# Fitting a helical minibinder to a CHC2 zinc finger protein

The site on the CHC2 zinc finger domain-containing protein from Eubacterium callanderi posed a problem of mixed chemistry. Acidic, basic and nonpolar side chains lay close together across a helix, short strands and loops, so a binder had to cover hydrophobic surface while accommodating charges that prefer water.

Target sequence: MTTKEKADLIKASLTMRELLGMYGLARNSRHNRIPCPIHDGKDRNFSFTDFGFKCFVCGAEGGLVHFVELYRGLSFEAALEEINGRFRLWEDYPELESVESSRNQHKKDS

Starting minibinder, 70 residues: SWRELLRALERLIRRVPRNSRLAIRARRLYRALKRTAAAVEKGRSEEADWFALVLDRARGTISVLERRLQ

Folding the sequences together gives this model.
């Protein structure tokens, strides 16, 4: 898989809440707001949706992979591999089959 | 263009297993694209950053779905 394909799969498969959860973040976030983990703020200025984040104080913003780049200080490629280490997405990639494809998978047995 | 993405997403969602993670996420994305696009069209410029992220996500998700369904 290319890096773009890996990034697209991550973005299609996960929410920001699930991603933040791998670091123990956002467990008590009622309105999708937490203290910013990027600039280590105390006020709830880090806002997120299913798709991305924005901090209104330090200006950090982006999608799932970029959060890991900033939070962990990783390259884009290393961030992809860290996310996959937790969620194992490209090991499970064939499981995201169409309904038609899943019917054909059983022809071989017996 | 976002209307074309919305139509493409709707068509592709119907072709994947209904309860799969990908289908559930794609339906949420469909609703978010519709909501953020409508907000931006009504002049709510504060939604522009979220609309851009959702557009990018929609293009990527369509790509993933298309590869799956070939």
């Amino acid at each position: 898989m290319t890096t773009k394909e890996k990034a697209d799969l991550i973005k299609a498969s996960l929410t920001m809440r699930e991603l933040l959860g791998m670091y123990g973040l956002a467990r008590n976030s009622r309105h999708n707001r937490i203290p910013c983990p990027i600039h280590d703020g105390k006020d709830r200025n880090f806002s997120f949706t299913d798709f991305g984040f924005k901090c209104f104080v330090c200006g950090a913003e982006g999608g799932l992979v970029h959060f890991v780049e900033l939070y962990r200080g990783l390259s884009f490629e290393a961030a992809l591999e860290e996310i996959n280490g937790r969620f194992r997405l490209w090991e499970d990639y064939p499981e995201l089959e169409s309904v038609e494809s899943s019917r054909n998978q059983h022809k071989k047995d017996s | 263009s976002w209307r074309e993405l919305l139509r493409a997403l709707e068509r592709l969602i119907r072709r994947v297993p209904r309860n799969s993670r990908l289908a559930i996420r794609a339906r949420r994305l469909y609703r978010a694209l519709k909501r953020t696009a409508a907000a931006v069209e009504k002049g709510r410029s504060e939604e522009a950053d979220w609309f851009a992220l959702v557009l990018d996500r929609a293009r990527g998700t369509i790509s993933v779905l298309e590869r799956r369904l070939q």

All structures were predicted, and each outcome reflects a computed assessment of the interface, not a measurement. Each step modified the baseline, meaning the best design so far. Residues belong to the binder unless marked as the target's.

## Helices 2 and 3 and the binder's loops

Step 1 combined Val16 to Met, Ala32 to Leu and Leu53 to Tyr, and ranked far worse than the starting design. Ala32 in helix 2 had rested against target Phe51, and Leu53 in helix 3 against target Gly62, while loop residue Val16 had no consistent partner. The variant could not be placed reliably. Crowding by the larger side chains was plausible, but no single substitution could be blamed.

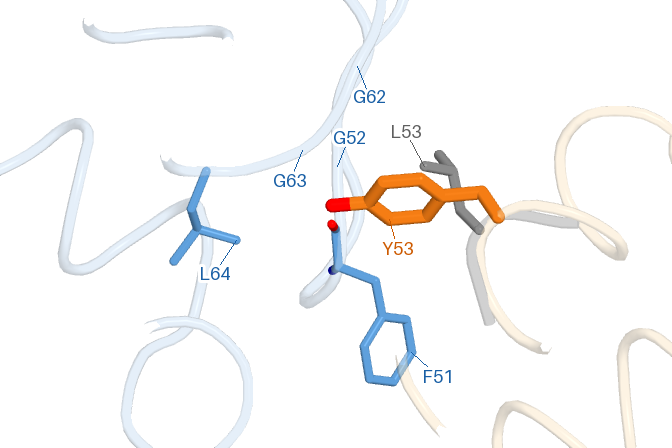
Leu53 to Tyr is overlaid on the earlier pose, with the old side chain gray, the new one orange, and target residues including Phe51, Gly52 and Gly62 blue. The close-ups each come from a single predicted structure, whose polar contacts are dashed; the description keeps to bonds found in a majority of the models.

In step 2, Arg44 to Asp, Leu55 to Met and Arg57 to Thr scored far above the baseline and were carried forward. Arg57 in helix 3 had contacted target Lys11 and Phe51 and hydrogen-bonded to their backbones; threonine kept just the packing against Phe51. Meanwhile Arg25 exchanged its salt bridge with target Glu18 for hydrogen bonds to the backbone of target Lys11 and Leu14, and Asp49 no longer sat near the like charge of target Glu61. Positions 44 and 55 made no regular contact before or after. The shorter threonine may have made room for Arg25, although its effect was not isolated.

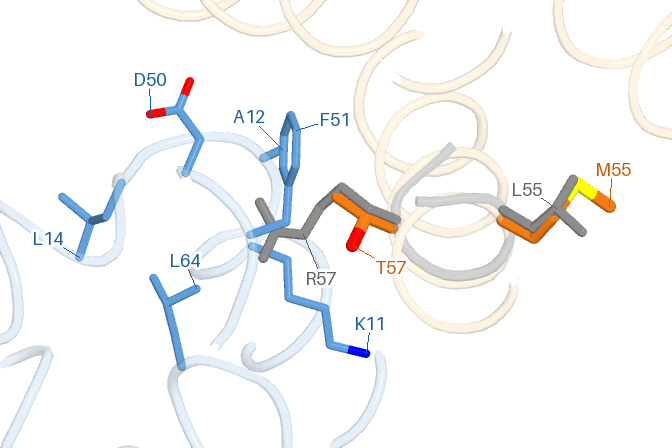
Arg57 to Thr and Leu55 to Met are shown with target Lys11, Ala12, Leu14 and Phe51.

## The start of helix 2 and its surroundings

Step 3, Arg21 to Ile, ranked better and became the baseline. Arginine had hydrogen-bonded to the backbone of target Ser13 and formed a salt bridge with target Glu18. With isoleucine the binder shifted, placing Ile21 against target Glu95 and Ser102. Main-chain hydrogen bonds now joined Ile21 to target Glu95 and Glu97, Leu22 to target Glu95, and Asn19 to target Val99. Leu22 left target Ala12, and Arg25 lost its recently gained hydrogen bonds. The benefit may therefore have come from the new arrangement as much as from the nonpolar side chain.

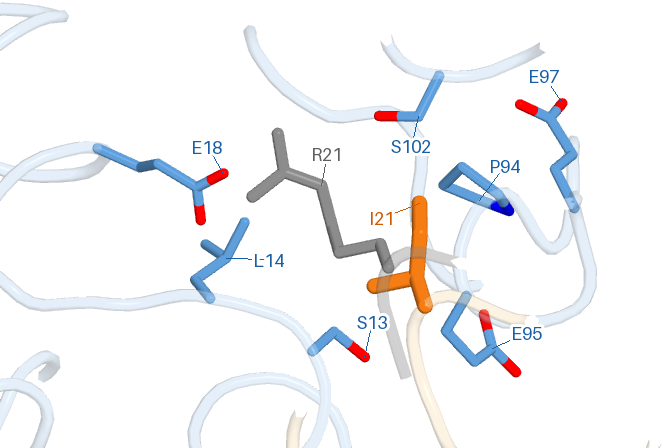
Arg21 to Ile is shown with target Ser13, Glu18, Glu95, Glu97 and Ser102.

For step 4, Ser20 to Asp, Ile21 to Leu and Leu29 to Phe, the predicted effect was strongly negative. The binder moved again, losing its backbone pairing with the target segment around Glu95, and Leu21 only grazed target Tyr93. Phe29 reached target Lys11 and Ala12 as well as Phe51, without compensating. Ser20 had brushed target Glu95 and Glu97, so repulsion of the new aspartate may have contributed.

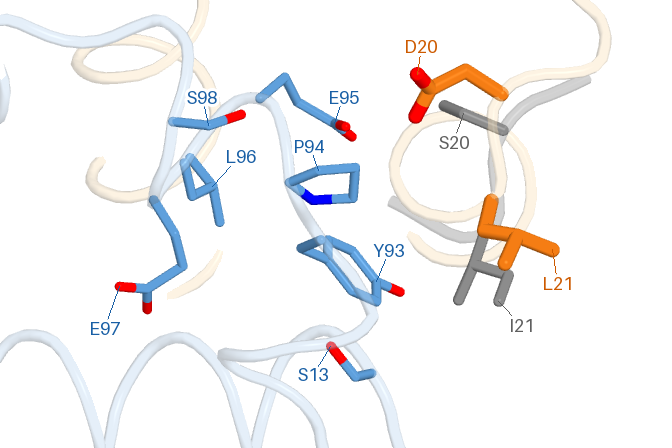
Ile21 to Leu and Ser20 to Asp appear with target Ser13, Tyr93, Glu95 and Glu97.

Step 5 introduced Leu22 to Tyr, Asp56 to Ser and Val64 to Gly, and scored far below the baseline. Leu22 had engaged target Glu95, Asp56 had formed a salt bridge with target Lys11, and Val64 had covered target Asp8, Leu9 and Ala12. No dependable pose emerged. Serine lacks the charge for that bridge, and glycine offers no side chain and tends to loosen helices, so several causes were possible.

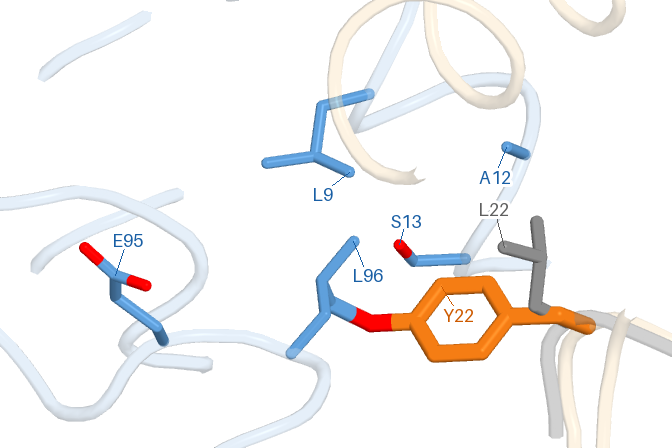
Leu22 to Tyr is shown with target Leu9, Ala12, Ser13 and Glu95.

## Helices 2 and 3 around target Phe51 and Ser13

Leu29 to Pro, alone in step 6, ranked far worse. Proline still touched target Phe51, and Arg28 gained contact with target Thr15, but Asn19 and Leu22 lost their backbone bonds to the target and Ile21 no longer lay against target Glu95. Proline cannot donate a helical hydrogen bond, so it probably disturbed helix 2 and the contacts near its start.

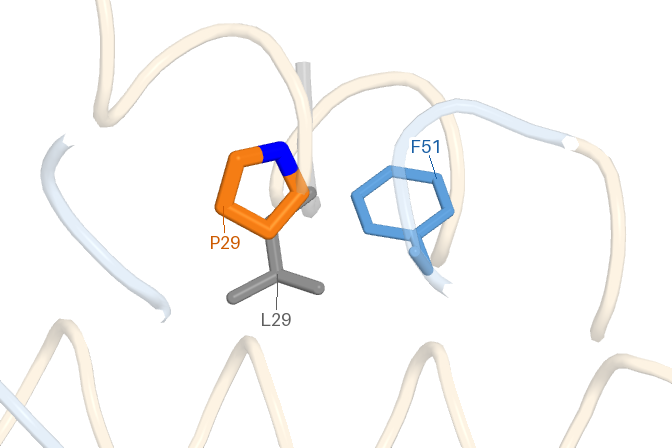
Leu29 to Pro is shown beside target Phe51.

With Arg25 to Tyr, Leu29 to Tyr and Thr57 to Leu, the step 7 variant was expected to be a much weaker binder. In the baseline, Arg25 lay along target Ser13 and Leu14, bonded to the Ser13 backbone and paired with target Glu18, while Leu29 and Thr57 both met target Phe51. The variant had no trustworthy placement. Losing arginine's polar interactions or crowding the target's ring could each have mattered.

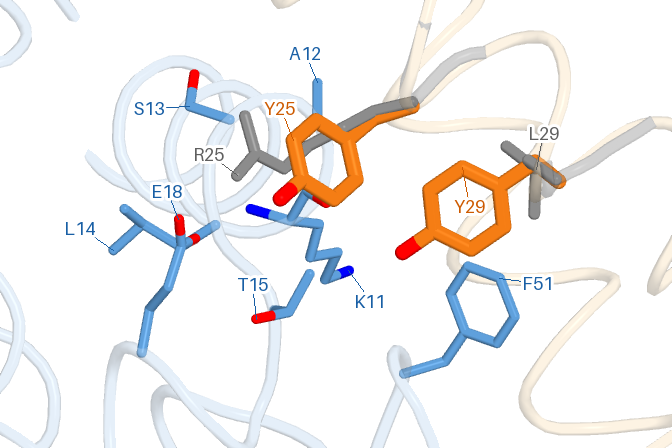
Arg25 to Tyr and Leu29 to Tyr are overlaid on the earlier pose with target Ser13, Leu14, Glu18 and Phe51.

Step 8 brought Arg28 to Asp, Leu29 to Thr and Asp49 to Leu; the predicted effect was positive, and all were kept. In helix 3, position 49 traded a salt bridge with target Lys54 for packing against target Lys54 and Glu61. Charged side chains have hydrocarbon stems, which leucine can cover without repelling either end group. Thr29 retained contact with target Phe51, Asp56 added packing against target Lys11, and Arg25 settled against target Ala12 and Thr15 while losing its bond to target Ser13. Asp28 replaced a marginal contact with a like-charge approach to target Asp50, so the gain did not show that every substitution helped.

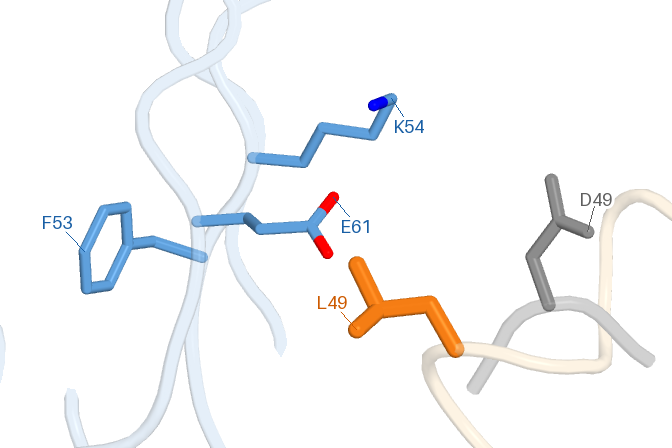
Asp49 to Leu is shown with target Phe53, Lys54 and Glu61.

Step 9, Ile21 to Phe, Arg25 to His and Val64 to Ala, ranked far below this new baseline. By then Ile21 rested on target Ser13 instead of Glu95, Arg25 spanned target Ala12, Ser13 and Thr15, and Val64 still covered target Asp8, Leu9 and Ala12. All the substitutions thus altered the fit along one target helix and the loop after it, but without a credible pose their effects could not be traced.

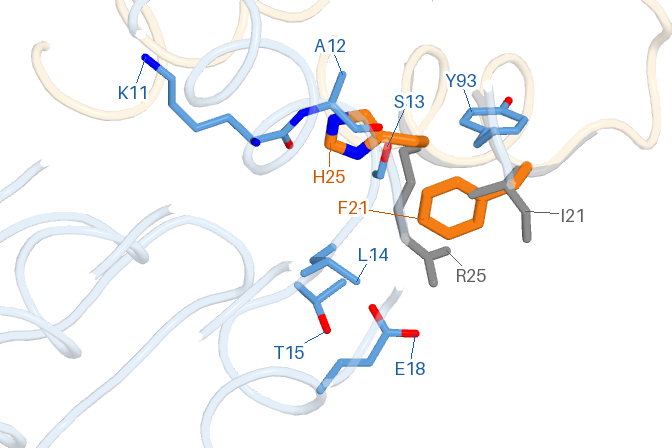
Arg25 to His and Ile21 to Phe are overlaid on the earlier pose with target Ala12, Ser13 and Thr15.

## Along the target's strands and first helix

Step 10, Leu49 to Phe, scored level with the baseline and was not adopted. The ring kept the contacts with target Lys54 and Glu61 and added target Phe53. Leucine apparently already supplied the useful nonpolar surface.

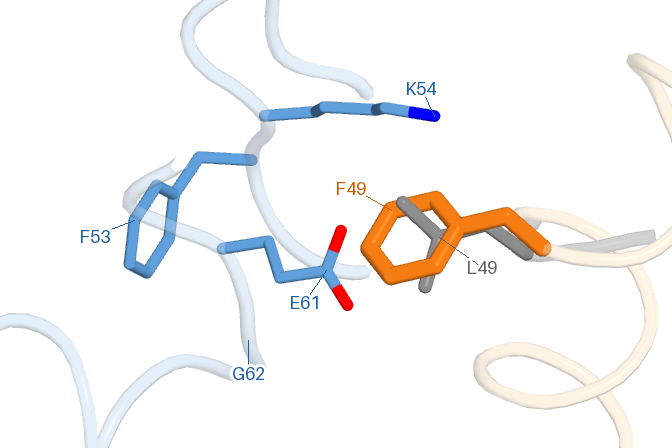
Leu49 to Phe appears with target Phe53, Lys54 and Glu61.

The predicted effect of Thr61 to Ser in step 11 was neutral, so threonine stayed. Without the methyl group, this helix 3 residue only skimmed target Ala12, and Arg68 lost contact with target Tyr93. Neither contact seemed decisive.

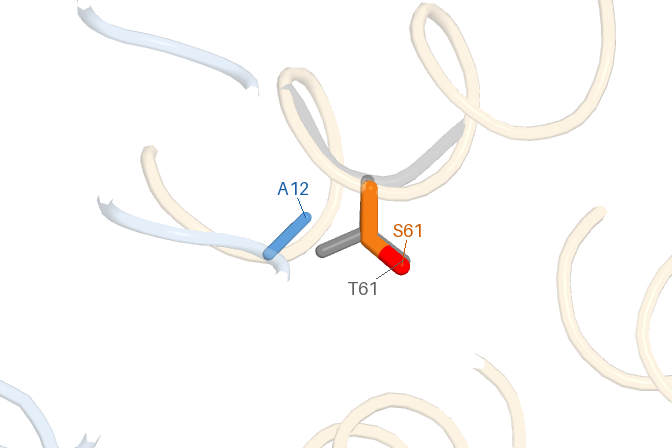
Thr61 to Ser is shown beside target Ala12.

Step 12 combined Leu22 to Phe, Leu65 to Ala and Arg67 to Ser, and ranked worse. Phe22 met target Ala12 as leucine had, position 65 had no lasting target contact in either form, and Ser67 gave up arginine's contact with target Glu5. That loss was the visible difference, though altered packing within the binder could also have contributed.

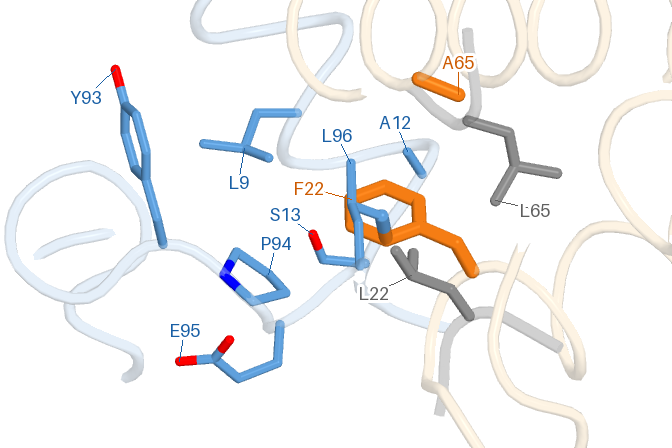
Leu22 to Phe and Leu65 to Ala are shown with target Leu9, Ala12, Tyr93 and Leu96.

In step 13, Leu49 to Phe, Val54 to Ala and Val64 to Leu gave a design expected to be a weaker binder. Phe49 and Trp50 reached more of the target's strands, but Ala54 lost target Phe51, and Leu64 kept target Leu9 while losing target Asp8 and Ala12. Leu53, Asp56 and Thr61 also lost packing. Since Phe49 alone had been neutral, one possibility was that the longer Leu64 unseated helix 3.

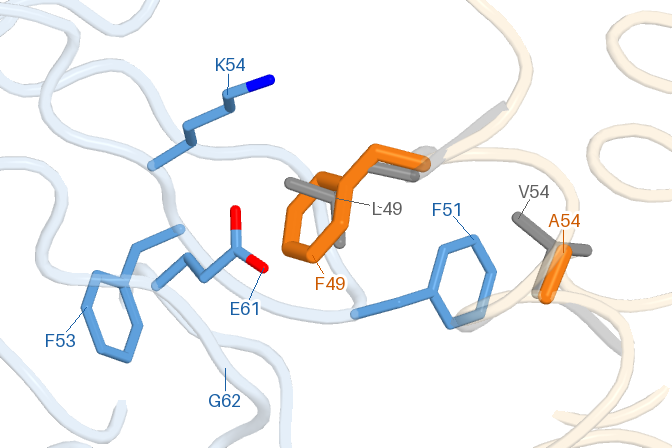
Leu49 to Phe and Val54 to Ala appear with target Phe51, Phe53, Lys54 and Glu61.

Step 14, Trp50 to Lys, ranked about the same and was not kept. Tryptophan had spread over target Thr49, Gly52, Phe53 and Lys54, whereas lysine met only Thr49. Elsewhere, Ile21 gained target Ser98. The contacts did not explain why losing so much aromatic surface cost so little.

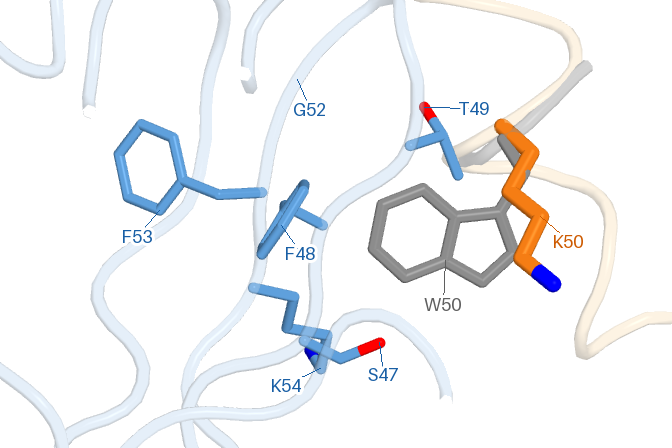
Trp50 to Lys is shown with target Thr49, Gly52, Phe53 and Lys54.

## Beside the target's Asp50 and Phe51 loop

Step 15 tested Ala32 to Leu alone, and it scored far below the baseline. Leucine still contacted target Phe51, as Trp50 now did, but Thr29 lost that ring, Leu49 lost target Glu61, and Asp56 lost its packing against target Lys11. The extra bulk probably wedged the surfaces out of alignment, which could also account for step 1.

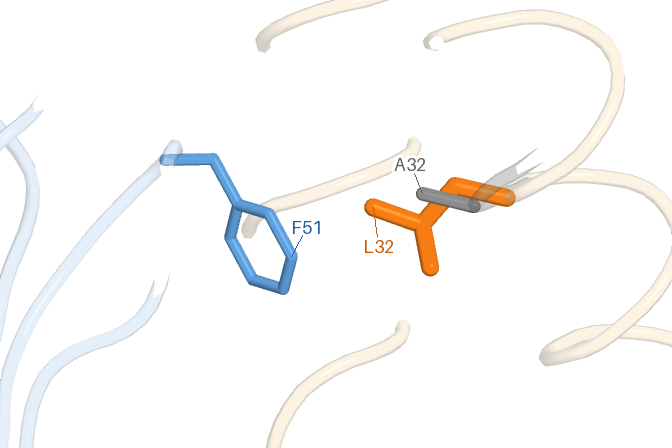
Ala32 to Leu is shown beside target Phe51.

Val54 to Ala, in step 16, left the ranking essentially unchanged, and valine was retained. This time alanine kept contact with target Phe51. With both Phe49 and Ala54 neutral alone, the decline in step 13 pointed toward Leu64 or an effect of the combination.

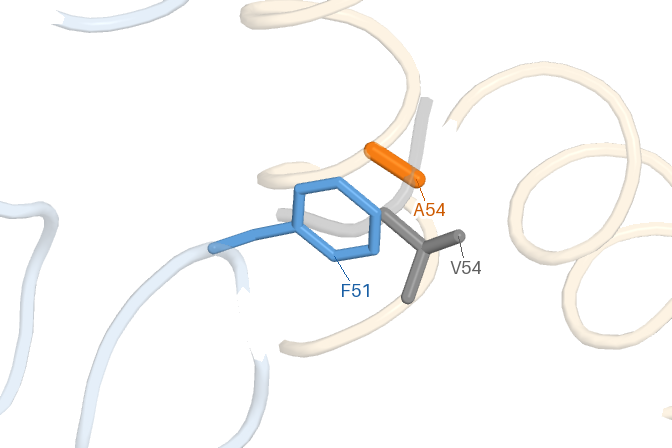
Val54 to Ala is shown beside target Phe51.

Step 17 joined Arg25 to Ala, Asp28 to Val and Trp50 to Ile, with a strongly negative predicted effect. The substitutions removed the like charge near target Asp50, but also the long side chain across target Ala12, Ser13 and Thr15 and the ring over the target's strands. No reliable complex was obtained. Because position 50 had tolerated lysine, losing Arg25 was a reasonable but unproven suspect.

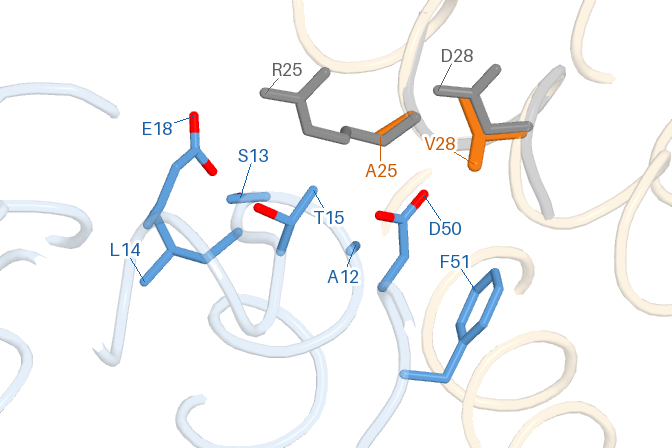
Arg25 to Ala and Asp28 to Val are overlaid on the earlier pose with target Ala12, Ser13, Thr15 and Asp50.

## The whole interface

The best design was that of step 8, which ranked far better than the start and had a confidently predicted interface. It carried Arg21 to Ile, Arg28 to Asp, Leu29 to Thr, Arg44 to Asp, Asp49 to Leu, Leu55 to Met and Arg57 to Thr.

Final sequence: SWRELLRALERLIRRVPRNSILAIRARDTYRALKRTAAAVEKGDSEEALWFALVMDTARGTISVLERRLQ

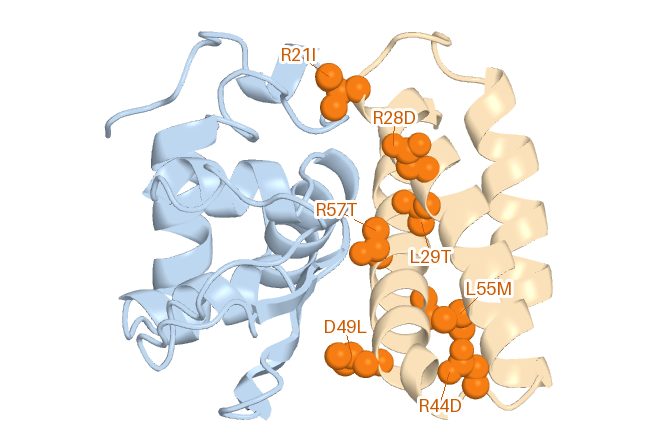
The final complex is shown with the target pale blue, the binder pale orange and the side chains that differ from the start as orange spheres.

The predictions favored surrounding target Phe51 with modest side chains: Thr29, Ala32, Leu53, Val54 and Thr57, with alanine also tolerated at 54. Along the target's first helix, they favored isoleucine over arginine at 21 and retained Leu22, a long Arg25, a compact Val64 and an acidic Asp56 opposite target Lys11, though the evidence for those retained residues came only from combined substitutions. Over the strands, nonpolar leucine or phenylalanine served equally at 49, while position 50 accepted lysine despite tryptophan's broad footprint.

The clearest things to avoid for predicted binding were leucine's bulk at 32 and proline at 29 within helix 2. Every combination that replaced Arg25 or Val64 also ranked lower, as did those placing an aromatic ring at 29.